A tryptophan in a loop between two strands is the most distinctive residue of this site on a YdhG-like domain-containing protein from Enterococcus. The binder was a helical miniprotein of 79 residues. Nothing was measured in the lab: every structure was computed, and every outcome was judged from the predicted interface.

Target sequence: MAKKTPPIDTQAYIDQAAPEAQALLSQLAVLLRKMQPTEEKIKWGQPFFFYKERRASIAAYKEHVSVSFSEDLTPEETNQAKNLGYATGQKRVNIRFDQSIPDELLEEMIKKK

Starting binder sequence: SNVWTPADERAFEKLRAELREMIHYEGEPYEPDGQRDQMRDNTLFIAQQGGASELVTRRLLAELDRRLAAIEAAQAAQQ

This is the structural model for those sequences.
């Protein structure tokens, strides 16, 4: 049986994450809060940041953290992320533990909505 | 104590929809070595927040397993 206690808020999620992920998660939370979300809460066991027309979430995996969005990345967004050296999924940008966060890219992805 | 009730049915239908949304949001591209434990934990969170019985929770985990297996098979076919 899993022994994990669901986090009550973003800080609890970060505190429960692997040490390697904690700095990136903290930096992402600062960035996402700066973008003035209308709501921040735990959903599906991970932090969500709601904006007028878009949602973003952060999660830690074994070798990277991710910022995920409610809609598919556009081809332009995908290409921009890849040109900057970040792997992408259908709705997310992956940030390996040895990378910095892509502040301007993420801000543009949130602001465009 | 091990009987599927009408309340279990309603909870399962609602929570299965939320599980599908979570899988679509989190699971593509699916990275088994990094994501299986996380998605299992997320499913348990969905069940807990939805007040699911043990029977409903077990069915949700089984649903998760089936959907992840299908994603793995589809990704292997894409190579």
């Amino acid at each position: 049986m899993a022994k994990k206690t669901p986090p009550i808020d973003t800080q609890a999620y970060i505190d429960q994450a692997a040490p390697e992920a904690q700095a990136l998660l903290s930096q992402l939370a600062v960035l996402l809060r700066k973008m003035q979300p209308t709501e921040e809460k735990i959903k599906w066991g991970q932090p969500f940041f709601f904006y007028k027309e878009r949602r973003a979430s952060i999660a830690a995996y074994k070798e990277h953290v991710s910022v995920s969005f409610s809609e598919d990345l556009t081809p332009e967004e995908t290409n921009q992320a890849k040109n900057l050296g970040y792997a992408t999924g259908q709705k997310r940008v992956n940030i390996r533990f040895d990378q910095s966060i892509p502040d301007e890219l993420l801000e543009e992805m949130i602001k465009k909505k | 104590s091990n009987v599927w009730t009408p309340a279990d049915e309603r909870a399962f239908e609602k929570l299965r929809a939320e599980l599908r949304e979570m899988i679509h949001y989190e699971g593509e591209p699916y990275e088994p070595d990094g994501q299986r434990d996380q998605m299992r934990d997320n499913t348990l969170f969905i069940a807990q927040q939805g007040g699911a019985s043990e029977l409903v929770t077990r069915r949700l985990l089984a649903e998760l397993d089936r959907r992840l297996a299908a994603i793995e098979a589809a990704q292997a076919a894409q190579q």

At the start, both binder helices touched the target's Trp44. The binder's Tyr25 lay between that tryptophan and the neighbouring strands, and the loop joining the helices passed the target's Gly89 and His64.

The first variant, Y30D, greatly improved predicted binding. In the binder's loop, Tyr30 had made no lasting contact. Aspartate formed a salt bridge with the target's Arg92 and lay against Gly89, hydrogen bonding to its backbone. A short acidic side chain probably suited this basic patch. Y30D became the running best.

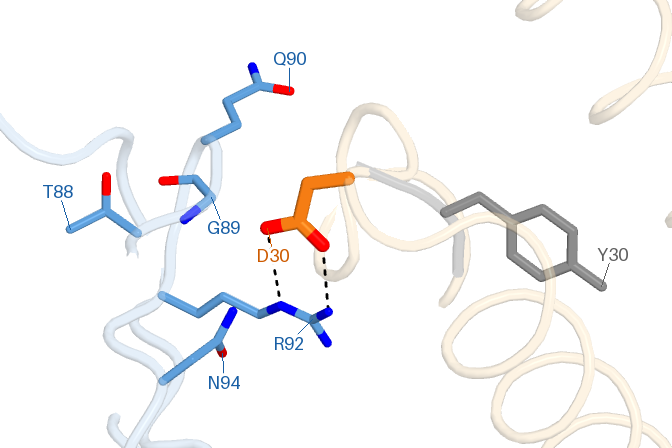
Y30D near the target's Gly89, Arg92 and Asn94, with the old side chain gray, the new one orange and target residues blue. Dashes in these pictures mark polar contacts in a single prediction; some don't hold up in repeat predictions, and the text doesn't count them.

H24F, in the first helix, came out far behind in the prediction. His24 had hydrogen bonded through its backbone to the target's Lys91, whereas phenylalanine only grazed Gln90 and Lys91. The binder's Asp30 also lost its salt bridge, suggesting that the larger, nonpolar ring disturbed the nearby loop.

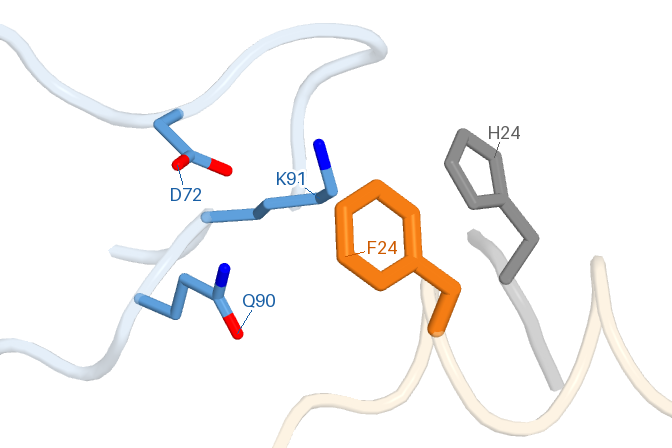
H24F beside the target's Gln90 and Lys91.

With E18A, Y25R and N42F together, the modelled interface deteriorated severely, and no reliable pose emerged. All three original residues had touched the target's Trp44, and Glu18 and Asn42 had also supplied hydrogen bonds. Arginine may have been a poor fit beside the target's Phe48 and Phe69, but its effect could not be separated from the others.

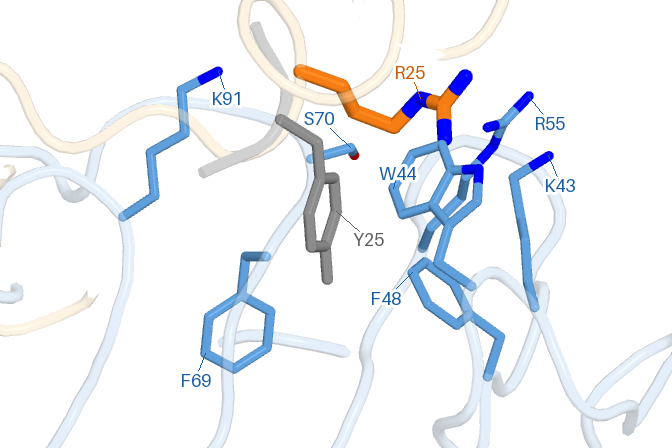
Y25R, laid onto the earlier design's pose, near the target's Trp44, Phe48 and Phe69.

The combination of E21T, Y25L and D30N was predicted to weaken binding greatly. It removed the charges that had paired Glu21 with the target's Lys43 and Arg55, and Asp30 with Arg92, along with the ring at position 25. The binder could no longer be placed with confidence, and any of these losses might have contributed.

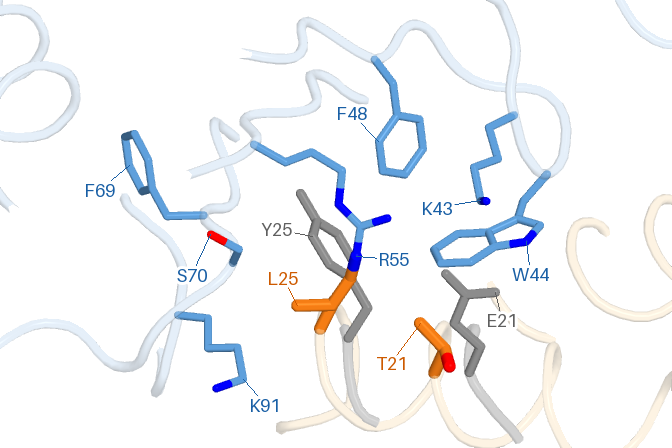
Y25L and E21T with the target's Lys43, Trp44, Phe48 and Arg55.

Predicted binding was much reduced by E18V, H24D and N42L. Val18 and Asp24 kept no stable hold on the target. Leu42, in the second helix, still rested on the target's Trp44 but could not replace asparagine's hydrogen bond to Gln46. The whole binder shifted, and its loop lost contacts with the target's Gly89 and His64.

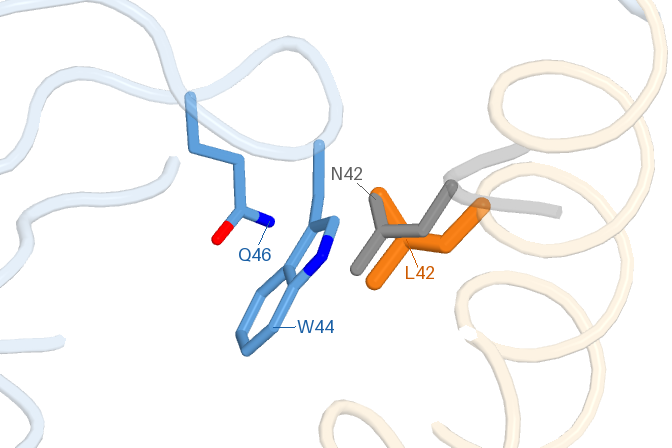
N42L beside the target's Trp44 and Gln46.

M22L with Y25N also fell far behind in the prediction, leaving the pose uncertain. Both first-helix residues had lain against the target's Trp44. A small amide probably could not cover the surface that tyrosine had, although the branched leucine may have contributed too.

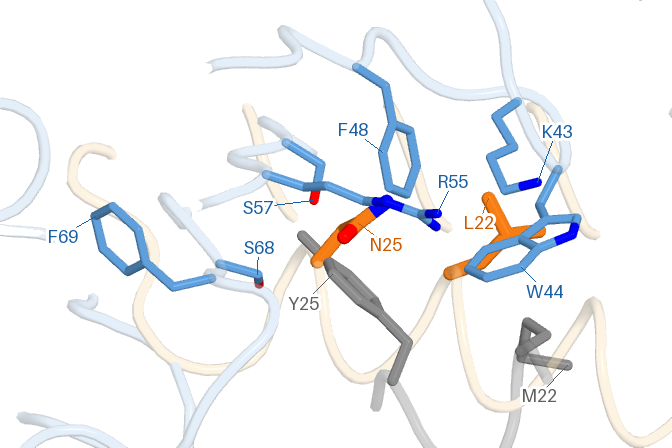
Y25N and M22L, laid onto the earlier design's pose, near the target's Trp44, Phe48 and Ser57.

E31W and G34A reduced predicted binding. The loop's Glu31 had hydrogen bonded to the target's His64 and formed a salt bridge with Arg92; tryptophan merely leaned on His64. Binder position 34 brushed the target's Tyr61 before and after, so the lost polar contacts were the likelier cause.

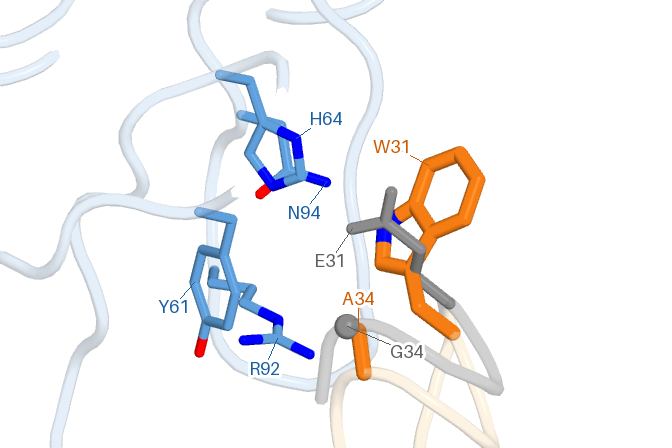
E31W and G34A near the target's Tyr61, His64 and Arg92.

D41E and N42Q, each lengthening a second-helix side chain by one carbon, improved the modelled interface. Neither acid at position 41 held a steady contact, and Gln42 packed against the target's Trp44 and Gln46 without asparagine's hydrogen bond. The contacts did not explain the gain. Both edits entered the running best.

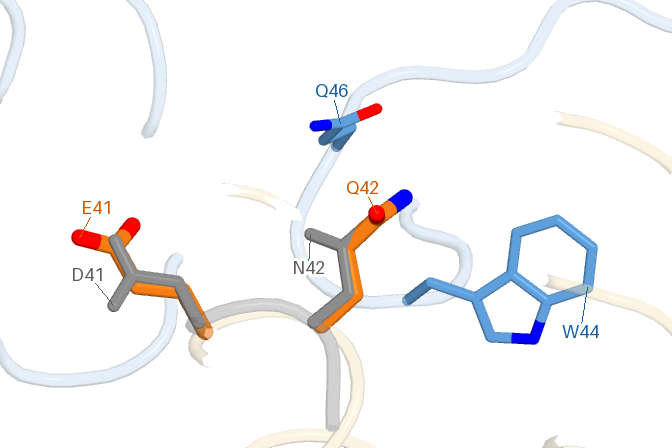
N42Q and D41E with the target's Trp44 and Gln46.

A variant carrying E31Q, Q42N and G50A came out far behind in the prediction. Asn42 hydrogen bonded to the target's Trp44 backbone and Gln46, and Ala50 made no steady contact. Neutral Gln31, however, gave up glutamate's bonds to the target's His64 and Arg92. The binder's Asp30 lost its contacts too, while its Asp33 took up Arg92, suggesting a rearranged loop.

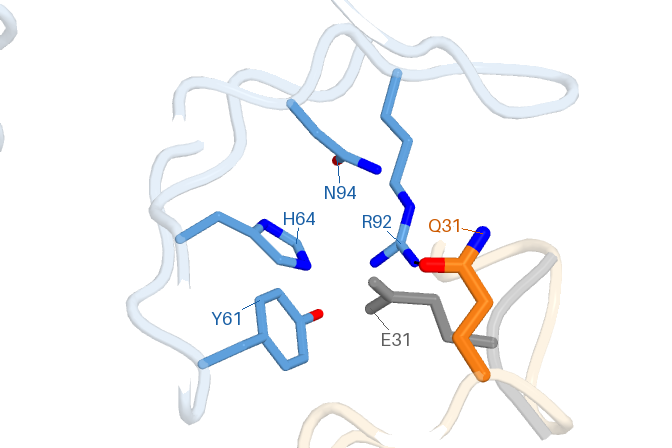
E31Q near the target's His64, Arg92 and Asn94.

M22D and F45D were predicted to weaken binding drastically, and no dependable pose was found. Met22 had touched the target's Trp44, while Phe45, in the second helix, had covered Pro6, Ile42, Trp44 and Gly45. Burying carboxylates against such a nonpolar surface is costly, which probably explained the result.

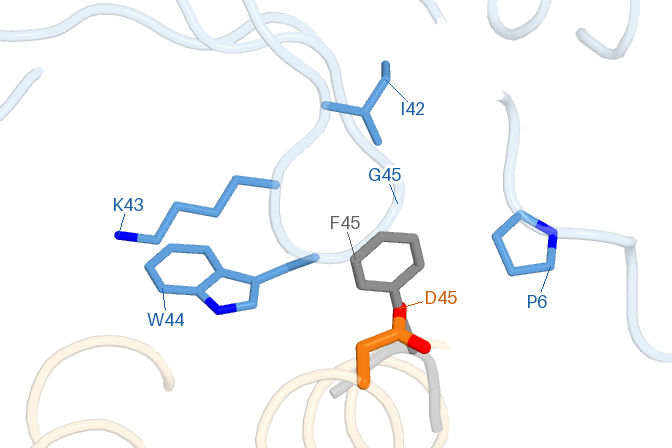
F45D with the target's Pro6, Ile42, Trp44 and Gly45.

E26F, Q42N and Q48M together came out ahead in the prediction. Glu26, in the first helix, had hardly reached the target's Gln46, whereas phenylalanine packed against Trp44, Gln46 and Ser68. Asn42 regained its hydrogen bonds, and Met48 lay on the target's Pro6 as glutamine had. The added aromatic packing was a plausible cause, though it was not tested alone. All three edits were carried into the running best.

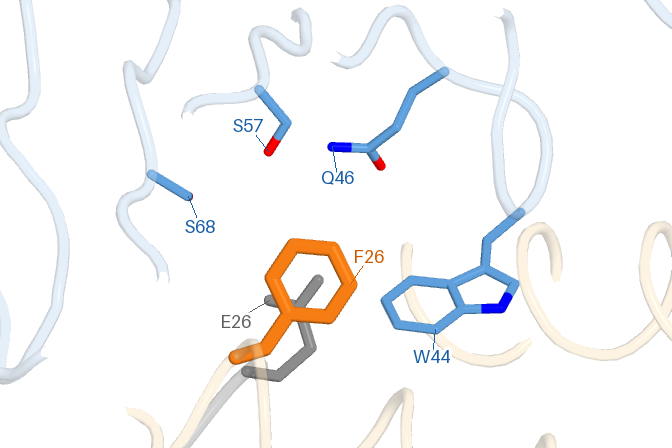
E26F beside the target's Trp44, Gln46 and Ser68.

The single loop edit G27Q sharply reduced predicted binding. Glycine had only skimmed the target's Gln90 and Lys91, and glutamine added little. Some contacts appeared elsewhere, but the binder's Glu21 lost the target's Lys43, and Tyr25 lost its hydrogen bonds to Ser57. Glycine may have allowed a turn out of the helix that other residues make poorly.

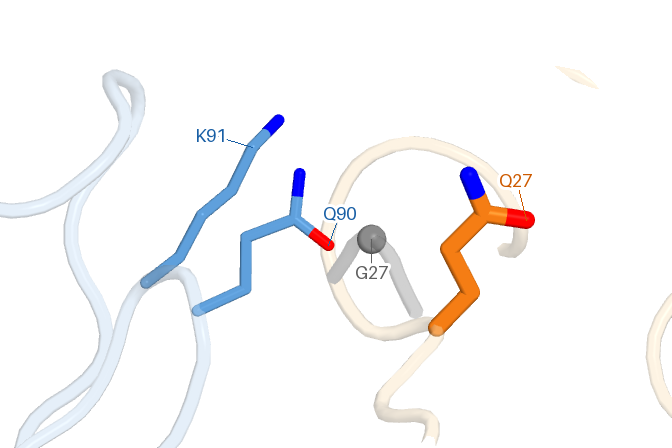
G27Q beside the target's Gln90 and Lys91.

The modelled interface deteriorated with P29K, Q35F and D37E. Lys29 gained packing and a backbone hydrogen bond at the target's Gln90, but the binder's Asp30 lost Gly89 and Arg92. Gln35 had rested on the target's Tyr61 and Arg92, and phenylalanine kept only Arg92. Position 37 made no stable contact either way. Removing proline may have loosened the loop.

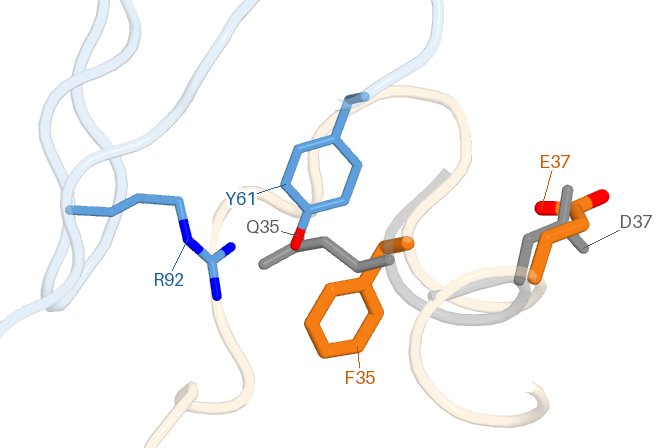
Q35F and D37E near the target's Tyr61 and Arg92.

E31Q paired with L44I was predicted to weaken binding. Binder position 44 had no steady target contact with either side chain, while Gln31 again lost the bonds to the target's His64 and Arg92. This pointed to the value of the charge, although an effect of isoleucine on the helix could not be excluded.

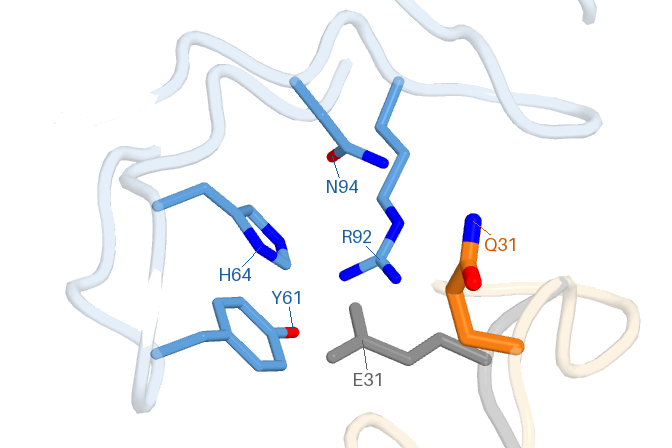
E31Q with the target's Tyr61, His64 and Arg92.

Y25F left predicted binding essentially unchanged. Without the hydroxyl, the hydrogen bonds to the target's Ser57 and Ser68 disappeared, yet the ring kept its packing against both serines, Trp44, Phe48, Phe69 and Ser70. The ring therefore seemed to matter more than the hydroxyl. The running best retained tyrosine.

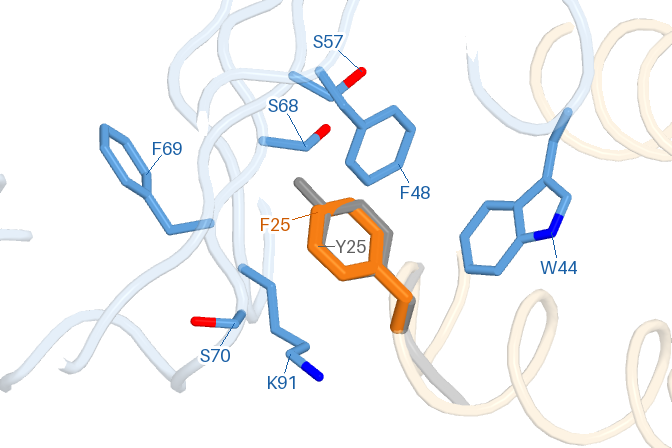
Y25F among the target's Trp44, Phe48, Ser57, Ser68 and Phe69.

E21S, Q35K and N42L put the design far behind in the prediction. Ser21 still touched the target's Trp44 but could not form salt bridges with Lys43 and Arg55. Lys35 brought a positive charge close to the target's Arg92, and Leu42 exchanged hydrogen bonds for glancing contact with Trp44 and Gln46. Each change was a plausible liability.

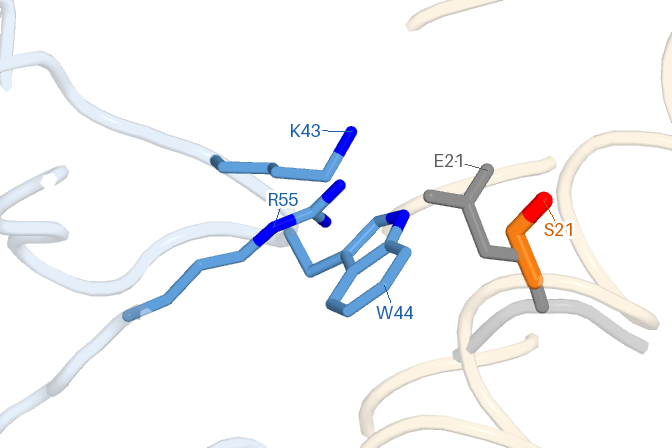
E21S near the target's Lys43, Trp44 and Arg55.

Predicted binding was reduced by H24N and D30R. Asn24 preserved the backbone hydrogen bond to the target's Lys91. Arg30 lost aspartate's contacts with the target's Gly89, Arg92 and Asn94, and the binder's Asp33 replaced Glu31 in bonding to His64 and Arg92. Charge reversal beside an arginine was the likelier cause.

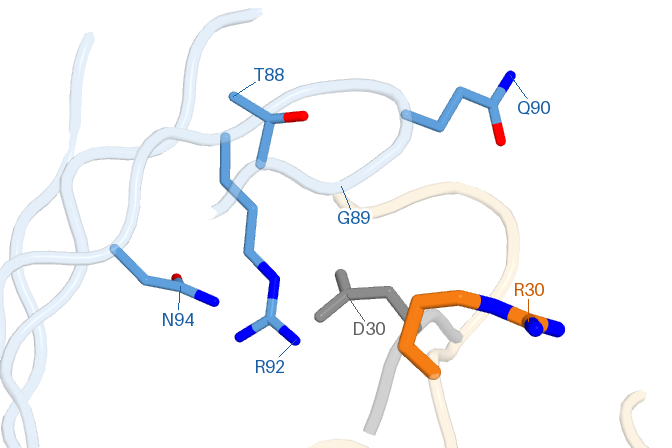
D30R near the target's Gly89, Arg92 and Asn94.

P29K and Q35F, this time without D37E, made the modelled interface deteriorate greatly. Lys29 again reached the target's Gln90, and Phe35 again lacked contact with Tyr61. The binder's Asp30 lost its salt bridge to the target's Arg92, and Glu31 its hydrogen bond to His64. The contacts did not clearly explain why the fall was steeper without D37E.

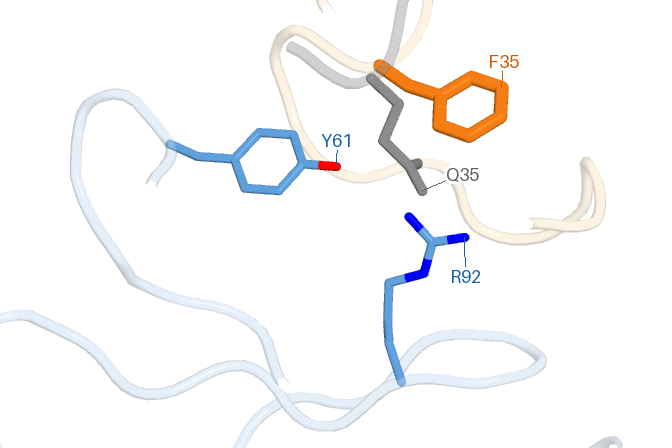
Q35F beside the target's Tyr61 and Arg92.

The best design overall carried E26F, Y30D, D41E and Q48M, with position 42 back at asparagine. Its modelled interface was confident and came out far ahead of the start, and its Glu41 formed a salt bridge with the target's Lys4.

Final binder sequence: SNVWTPADERAFEKLRAELREMIHYFGEPDEPDGQRDQMRENTLFIAMQGGASELVTRRLLAELDRRLAAIEAAQAAQQ

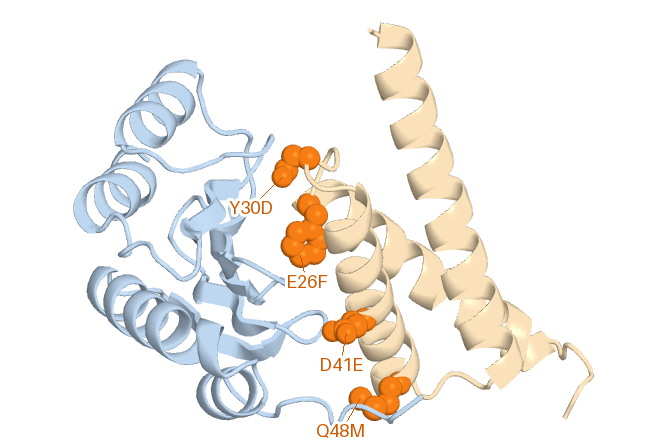
The final complex, with the target pale blue, the binder pale orange and side chains that differ from the start as orange spheres.

On this target, the predictions favored nonpolar packing around Trp44, flanked by acidic side chains. At binder position 25 they favored an aromatic ring, with tyrosine and phenylalanine serving about equally. Met22, Phe26 and Phe45 completed that packing, and an amide at 42 suited the target's Trp44 and Gln46, although these positions were changed only alongside others. The clearest gain was aspartate at 30, facing the target's Arg92, and the best design also kept Glu31 by His64 and Arg92, Glu21 by Lys43 and Arg55, and Glu18 by Trp44.

The predictions disfavored phenylalanine at binder position 24 and glutamine in place of Gly27. Combined edits further argued against neutralizing those acids, placing positive charge near the target's Arg92, putting acids on the nonpolar patch, or replacing the binder's Pro29 and Gln35 together.